Substitutions in a nanobody modelled against an HNH endonuclease

The target, an HNH endonuclease or one domain of it: MVKTYVKDGIEYTSSNHRMIYNPEFHFKHNKAWTLKDIAYLCGMWESTKKKDISLALGRTEGTCMSKVCGLKKRGEFNRYKRMFKEV

The starting nanobody, numbered sequentially along its chain: QVQLVESGGGLVQAGGSLRLSCAASGRNFRDFTMGWFRQAPGKERDIVAAIHDEDGKGYYADSVKGRFTISRDNAKNTVYLQMNSLKPEDTAVYYCNALYGPLRSGSFGHSWGQGTQVTVSS

A model of the two together, with the target as the first chain:
Amino acid sequence: MVKTYVKDGIEYTSSNHRMIYNPEFHFKHNKAWTLKDIAYLCGMWESTKKKDISLALGRTEGTCMSKVCGLKKRGEFNRYKRMFKEV
Amino acid sequence: QVQLVESGGGLVQAGGSLRLSCAASGRNFRDFTMGWFRQAPGKERDIVAAIHDEDGKGYYADSVKGRFTISRDNAKNTVYLQMNSLKPEDTAVYYCNALYGPLRSGSFGHSWGQGTQVTVSS
Repeated sequence: MVKTYVKDGIEYTSSNHRMIYNPEFHFKHNKAWTLKDIAYLCGMWESTKKKDISLALGRTEGTCMSKVCGLKKRGEFNRYKRMFKEV
Repeated sequence: QVQLVESGGGLVQAGGSLRLSCAASGRNFRDFTMGWFRQAPGKERDIVAAIHDEDGKGYYADSVKGRFTISRDNAKNTVYLQMNSLKPEDTAVYYCNALYGPLRSGSFGHSWGQGTQVTVSS
């Protein structure tokens, strides 16, 4: 059972203050990951707030965190990070 | 490389409005993921808004929702940020960014503009 609250019309978890799934923000929820978005996720992960990455990708923070965890377990995180080129 | 040029910043009184523009170079602008970030002195750069390649719908940080609108004009390779009901806390350098590709190398490019200053006086 997850306790939540509403602030300015948006629902958040009480425990860690993360936005609950909201289709106005999380447009790519349950959609397949593209290589472009994986590169962004990994390239921005260590320098950017997880909240901001979530908004930029249209996916929940939980989904972004789970994806990174899986990539790190498979030893693939750094490969995708190298596909992200700051120019 | 994609180049981004912001314009439209300036000094405005609280309650006022500004419209920022970001012109992008390159082909396939329709496929770019575009966003606006801002950075006030001594603070981290924070997302303001994003517009995705798939739906054209804007996404906004909590602090600006209802006041700011992001839009894109694919014919002009330009993204806009309409800022209404401006507050002194909106004072920052505003940066446009783009995520694009794949590049010939198989990588994806991420570019920032030079920034445009927005100053909101009380």

All structures and binding outcomes here were predicted by computer, and none was measured.

The first trial made two substitutions in the nanobody's CDR3 loop, Tyr100 to Pro and His110 to Asn. Tyr100 only grazed the target's Val87. His110 lay against the target's Met44 and Phe84, hydrogen bonded to Glu86, and paired its backbone with those of Lys85 and Val87. The variant came out far behind in the prediction, with no reliable placement on the target. Proline may have distorted the loop, or asparagine may have been a poor replacement for the histidine ring. The starting design remained the parent, the design on which the next trial was built.

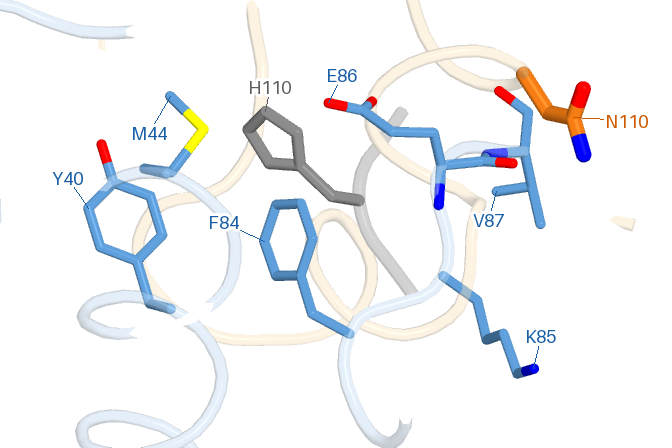
His110 to Asn laid onto the parent's pose near target Met44, Phe84 and Glu86, with the old side chain gray, the new one orange and target residues blue. These views use one predicted model apiece and draw its polar contacts as dashes; the description keeps to bonds found in a majority of the models.

The second trial combined Leu99 to Asp with Ser111 to Trp, both in CDR3. Leu99 rested against the target's Lys36, Tyr40 and Phe84, while Ser111 brushed Val87. The pair was predicted to destabilize the complex severely, and no dependable binding mode emerged. Either a charge among aromatic rings or the bulk of tryptophan could have been responsible.

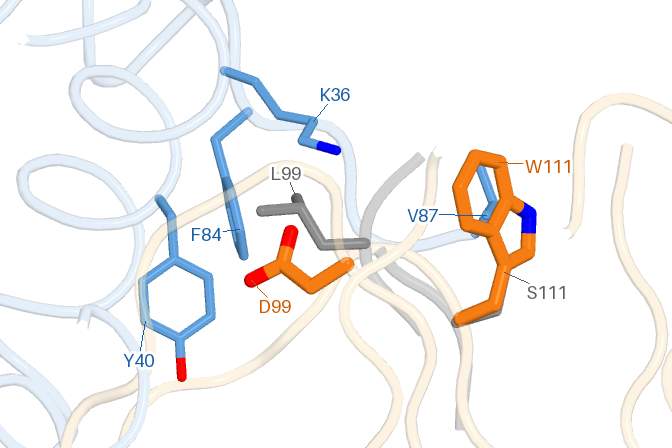
Leu99 to Asp and Ser111 to Trp, overlaid on the parent's pose with target Lys36, Tyr40, Phe84 and Val87.

Leu99 to Asp was then tried alone, again removing the leucine from beside the target's Lys36, Tyr40 and Phe84. This variant also fell far behind in the prediction and could not be placed with confidence. Aspartate was therefore enough to account for the previous result. Burying a carboxylate costs it its surrounding water, and the nearby lysine apparently could not make up for that and the lost nonpolar packing.

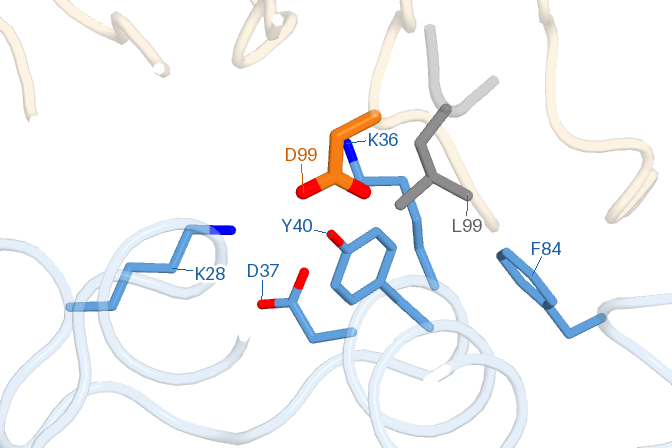
Leu99 to Asp among target Lys36, Tyr40 and Phe84.

Next came Ser107 to Tyr and Phe108 to Ile in CDR3. Ser107 touched the target's Met83 and Lys85. Phe108 sat against the target's Leu35, Lys36, Ala39 and Met83, with backbone hydrogen bonds to Met83 and Lys85. The variant came out behind in the prediction. Tyr107 additionally reached the target's Arg82, while Ile108 kept the backbone bonds but no longer packed against Met83. Elsewhere, the nanobody's Asp62 gained a salt bridge to target Lys51, but its Ile47 lost contacts with target Asp52 and Leu55. Isoleucine may have filled the site less well than a ring, although the tyrosine could also have contributed.

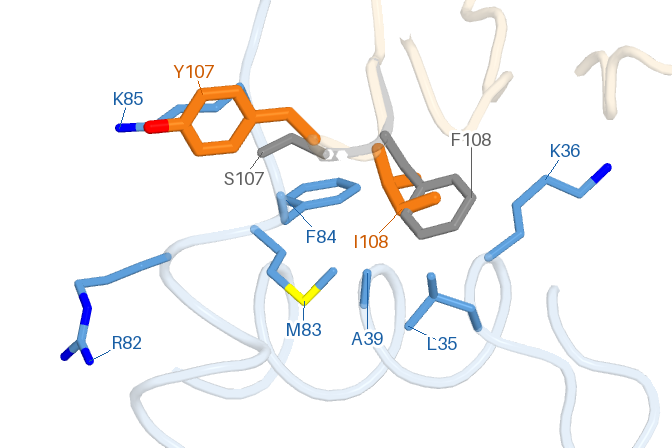
Ser107 to Tyr and Phe108 to Ile with target Leu35, Lys36, Ala39, Arg82, Met83 and Lys85.

The fifth trial paired Asp55 to Glu in CDR2 with Phe108 to Tyr. Asp55 barely reached the target's Phe27, whereas Phe108 was lodged against Leu35, Lys36, Ala39 and Met83. The prediction was about level with the parent, which was retained. Glu55 made no lasting contact, and Tyr108 reproduced the phenylalanine's packing and backbone bonds. The shared aromatic ring probably preserved the fit.

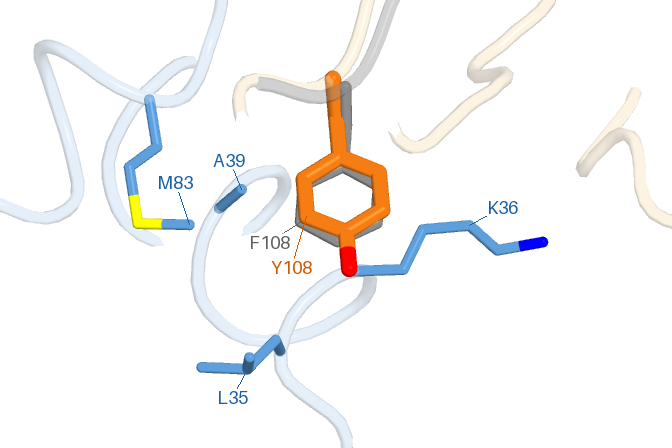
Phe108 to Tyr beside target Leu35, Lys36, Ala39 and Met83.

Asp55 to Asn, on its own, removed the charge from the residue that skimmed the target's Phe27. Predicted stability was essentially unchanged, and the parent stayed. Asn55 made the same glancing contact, suggesting that the negative charge contributed little there.

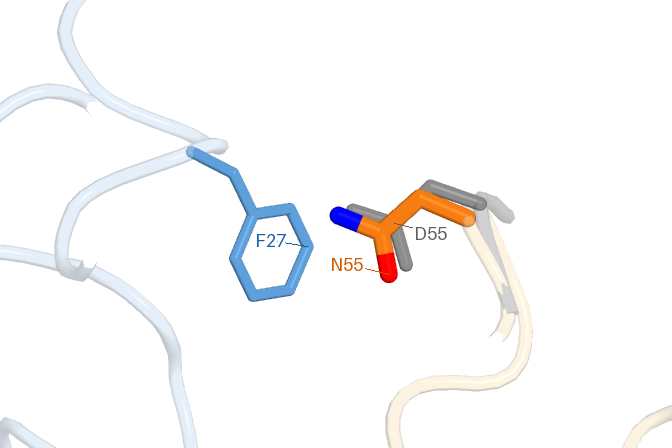
Asp55 to Asn near target Phe27.

The seventh trial made Asp55 to Lys and Tyr100 to Phe, at positions that only lightly touched the target's Phe27 and Val87, respectively. Together they were predicted to destabilize the complex greatly, leaving no credible pose. Such faint contacts did not explain the loss. A positive charge at 55 may have been unwelcome, or the tyrosine hydroxyl may have helped to shape CDR3.

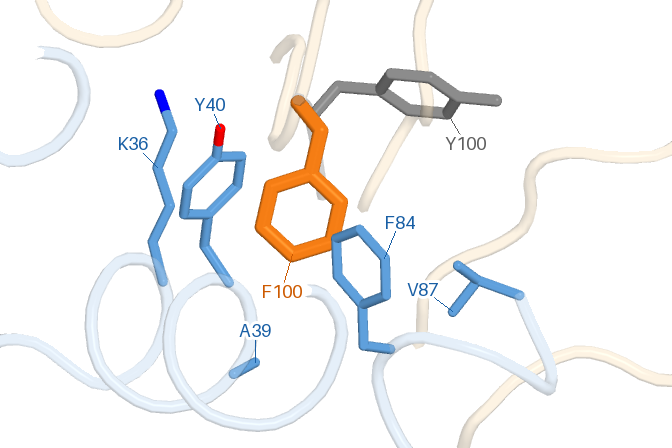
Tyr100 to Phe with target Lys36, Tyr40, Phe84 and Val87.

Asp55 to Trp was then combined with Ser111 to Leu, enlarging two residues that had hardly met the target's Phe27 and Val87. The variant came out roughly even in the prediction and was not carried forward. Trp55 found no steady partner, while Leu111 packed against the target's Val87. The nanobody's Gln1 lost its own contact with that valine, and its Asp53 lost a salt bridge to target Lys36, so gains and losses may have cancelled.

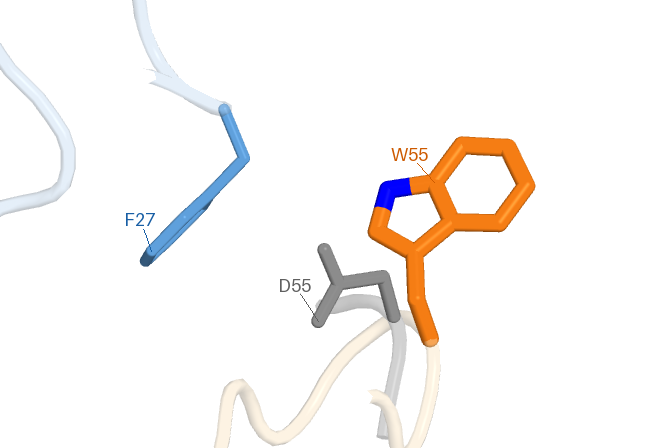
Asp55 to Trp near target Phe27.

In the ninth trial, Phe108 to Ser replaced the ring that lay against the target's Leu35, Lys36, Ala39 and Met83. The prediction put this variant far behind, with no trustworthy pose. Serine could in principle make the same backbone bonds, so the loss pointed to the side chain. A small polar group probably left this largely nonpolar patch unfilled.

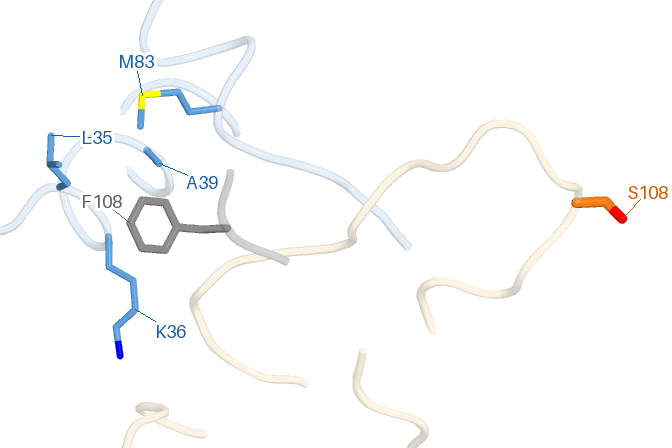
Phe108 to Ser, overlaid on the parent's pose with target Leu35, Lys36, Ala39 and Met83.

The tenth trial made Tyr59 to Arg in CDR2, where the tyrosine leaned on the target's Glu24 and Phe27. This substitution came out ahead in the prediction, and the variant became the parent. Arg59 packed against the target's Phe25, Phe27 and Leu55, although the nanobody's His52 lost a hydrogen bond to the backbone of target Ala56. Arginine has a long aliphatic stem and a flat, positively charged tip that can lie against aromatic rings, which may explain why it suited this surface.

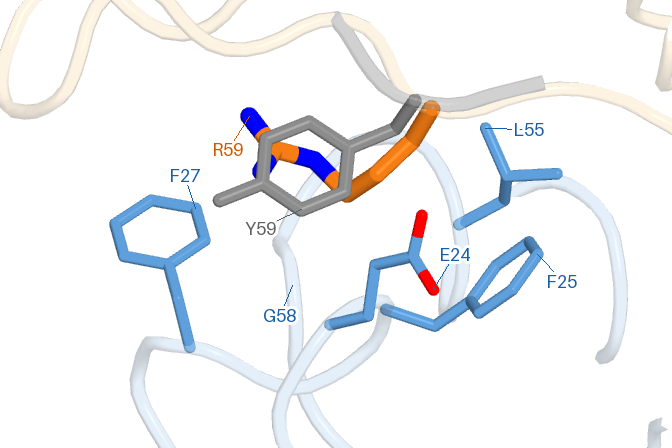
Tyr59 to Arg with target Glu24, Phe25, Phe27 and Leu55.

On the new parent, Asp55 to Tyr was tried with Leu99 to Glu. Asp55 now rested on the target's Phe27, and Leu99 still met Lys36, Tyr40 and Phe84. The combination was predicted to be strongly destabilizing and gave no reliable pose. Glutamate was the likelier cause, since aspartate at 99 had done the same and position 55 had earlier accepted tryptophan, but this trial did not isolate it.

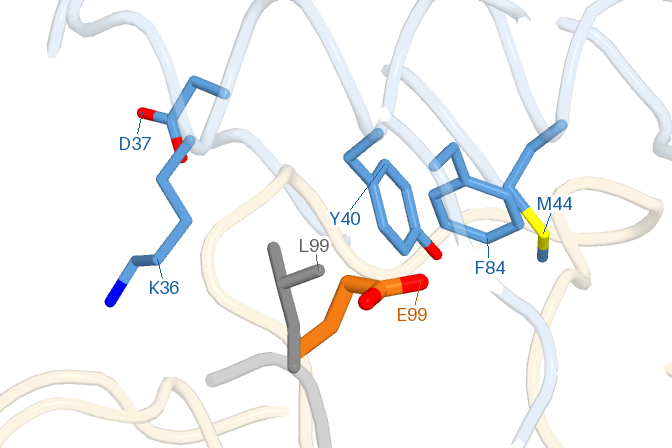
Leu99 to Glu, overlaid on the parent's pose with target Lys36, Tyr40 and Phe84.

The twelfth trial introduced Ser107 to Asp and Gly109 to Asp in CDR3. Ser107 lay against the target's Met83 and Lys85, and Gly109 just touched Lys85 and Val87. The pair was predicted to stabilize the complex, and both joined Arg59 in the parent. Asp107 kept the serine's contacts, and Asp109 packed on the target's Val87. The nanobody also gained contacts from Glu44 to target Lys49 and from Ala50 to target Ala56, plus a backbone hydrogen bond from Leu99 to target Lys36. Negative charge may have complemented the target's nearby Arg82 and Lys85, though no new salt bridge appeared. Replacing glycine may also have steadied the loop. Neither substitution could be credited alone.

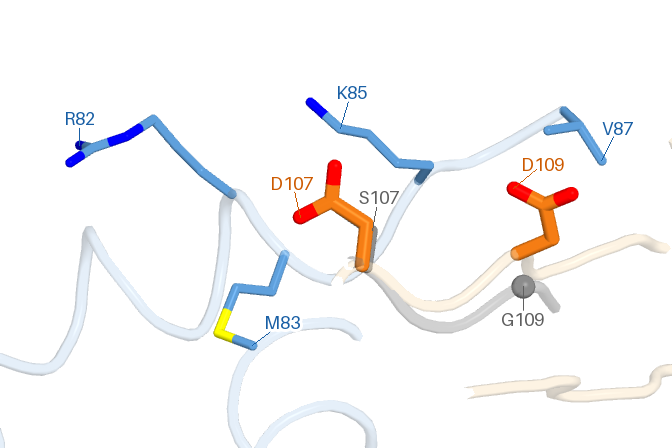
Ser107 to Asp and Gly109 to Asp beside target Arg82, Met83, Lys85 and Val87.

Two CDR2 substitutions followed, Ala50 to Gly and Arg59 to Lys. Ala50 touched the target's Ala56. In this parent, Arg59 hydrogen bonded to the backbone of target Glu24 and Phe25 as well as packing on Phe25, Phe27 and Leu55. The variant landed far behind in the prediction, without a convincing pose. Lysine kept the charge but lacked arginine's flat, multiply hydrogen-bonding tip, while glycine removed a methyl group and added flexibility. Either could have mattered.

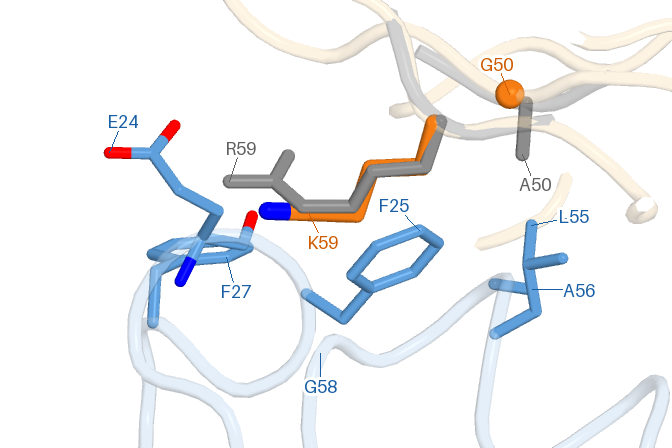
Ala50 to Gly and Arg59 to Lys, overlaid on the parent's pose with target Glu24, Phe25, Phe27, Leu55 and Ala56.

The fourteenth trial joined Phe32 to Val in CDR1 with Leu99 to Ile. Phe32 grazed the target's Lys36, while Leu99 packed on Lys36, Tyr40 and Phe84 and made its backbone bond to Lys36. These substitutions were predicted to destabilize the complex. Ile99 kept the packing but lost the bond, and Val32 made no steady contact. The nanobody's Thr33 gained a hydrogen bond to target Lys36, but its Asp31 and His52 lost theirs to target Lys36 and Asp37. Isoleucine's branching near the backbone, or the loss of the ring at 32, may have shifted the loops.

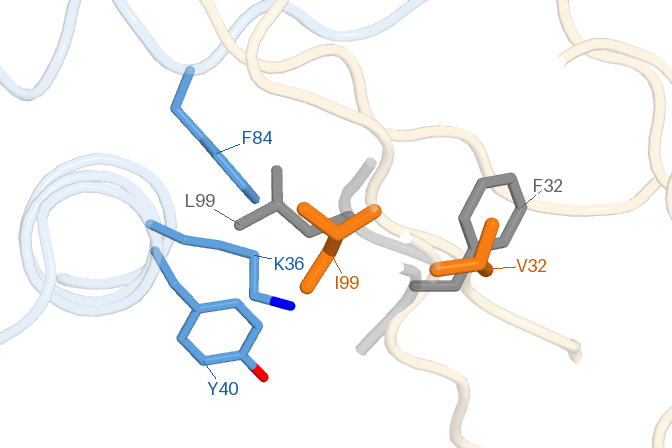
Phe32 to Val and Leu99 to Ile with target Lys36, Tyr40 and Phe84.

Gly106 to Pro altered a CDR3 residue that scarcely touched the target's Met83. It came out far behind in the prediction, and the nanobody had no well-defined placement. Glycine can adopt backbone angles that proline cannot, so the loop may have needed that freedom to line up its following residues with the target's strand.

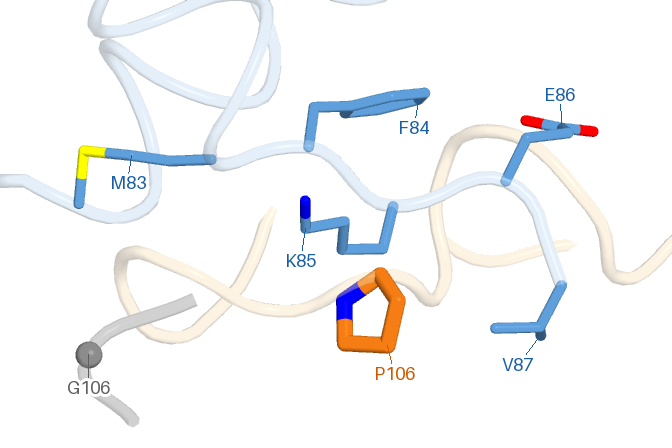
Gly106 to Pro, overlaid on the parent's pose beside target Met83 through Val87.

The sixteenth trial made His52 to Ile in CDR2 and His110 to Tyr in CDR3. His52 lay on the target's Phe27 and hydrogen bonded to Asp37. His110 packed against the target's Met44, Phe84 and Glu86, bonded to Glu86, and paired backbones with Lys85 and Val87. A large destabilization was predicted, and no dependable pose remained. Isoleucine had no side-chain group to bond with the aspartate, and tyrosine may have been too long at 110, but their effects could not be separated.

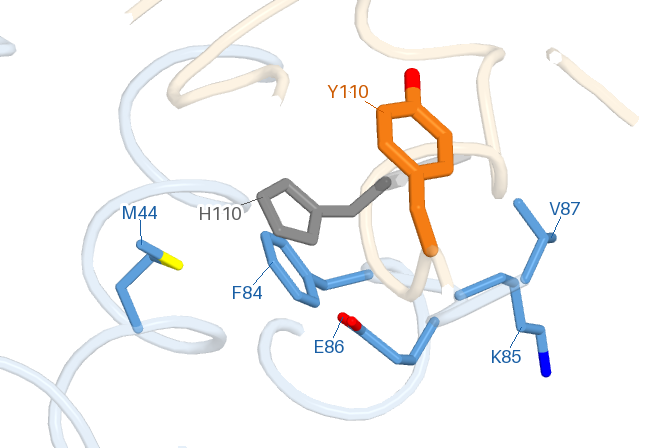
His110 to Tyr, overlaid on the parent's pose with target Met44, Phe84, Lys85, Glu86 and Val87.

Phe108 to Arg replaced the residue that now packed on the target's Leu35, Lys36 and Ala39 and made backbone bonds to Met83 and Lys85. The variant fell far behind in the prediction and could not be positioned reliably. As with serine, bulky nonpolar packing was probably lost, and the positive charge may also have been repelled by the target's Lys36.

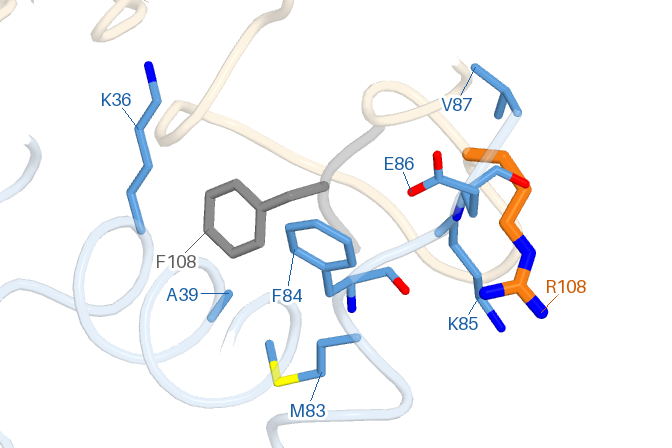
Phe108 to Arg, overlaid on the parent's pose with target Lys36, Ala39, Met83 and Lys85.

The best design overall came from the twelfth trial and carried Tyr59 to Arg, Ser107 to Asp and Gly109 to Asp. It came out ahead of the starting nanobody in the prediction, with a confidently modelled interface.

Its sequence: QVQLVESGGGLVQAGGSLRLSCAASGRNFRDFTMGWFRQAPGKERDIVAAIHDEDGKGRYADSVKGRFTISRDNAKNTVYLQMNSLKPEDTAVYYCNALYGPLRSGDFDHSWGQGTQVTVSS

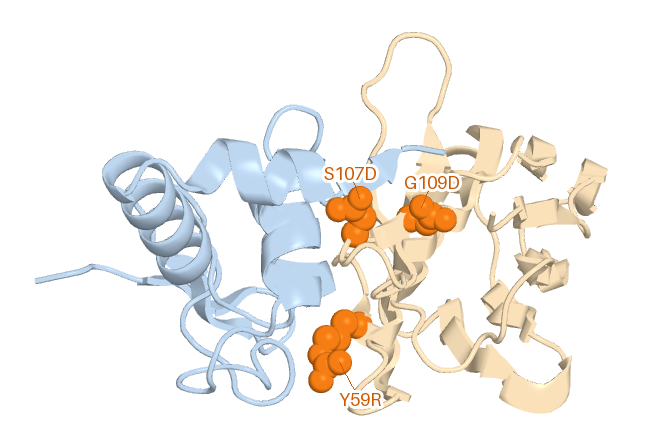
The final complex, with the target pale blue, the nanobody pale orange and side chains that differ from the start as orange spheres.

Against this target, the predictions favored a CDR3 that paired its backbone with target Met83, Lys85 and Val87 and covered the neighbouring helix with nonpolar side chains. Nanobody position 108 did best with an aromatic ring, phenylalanine or tyrosine, against target Leu35, Lys36 and Ala39. Position 99 favored leucine against target Tyr40 and Phe84. Glycine at 106 was worth keeping, and aspartates at 107 and 109 helped as a pair. In CDR2, arginine at 59 suited target Phe25, Phe27 and Leu55, while position 55 tolerated several side chains. Untested salt bridges from nanobody Asp46, Asp53 and Glu54 to target Lys49, Lys36 and Lys28 completed the modelled interface.

The predictions argued against acidic residues at 99, serine or arginine at 108, and proline at 106. They also favored leaving the nanobody's Ala50, His52, Tyr100 and His110 in place, though less firmly, because each was changed only alongside another residue.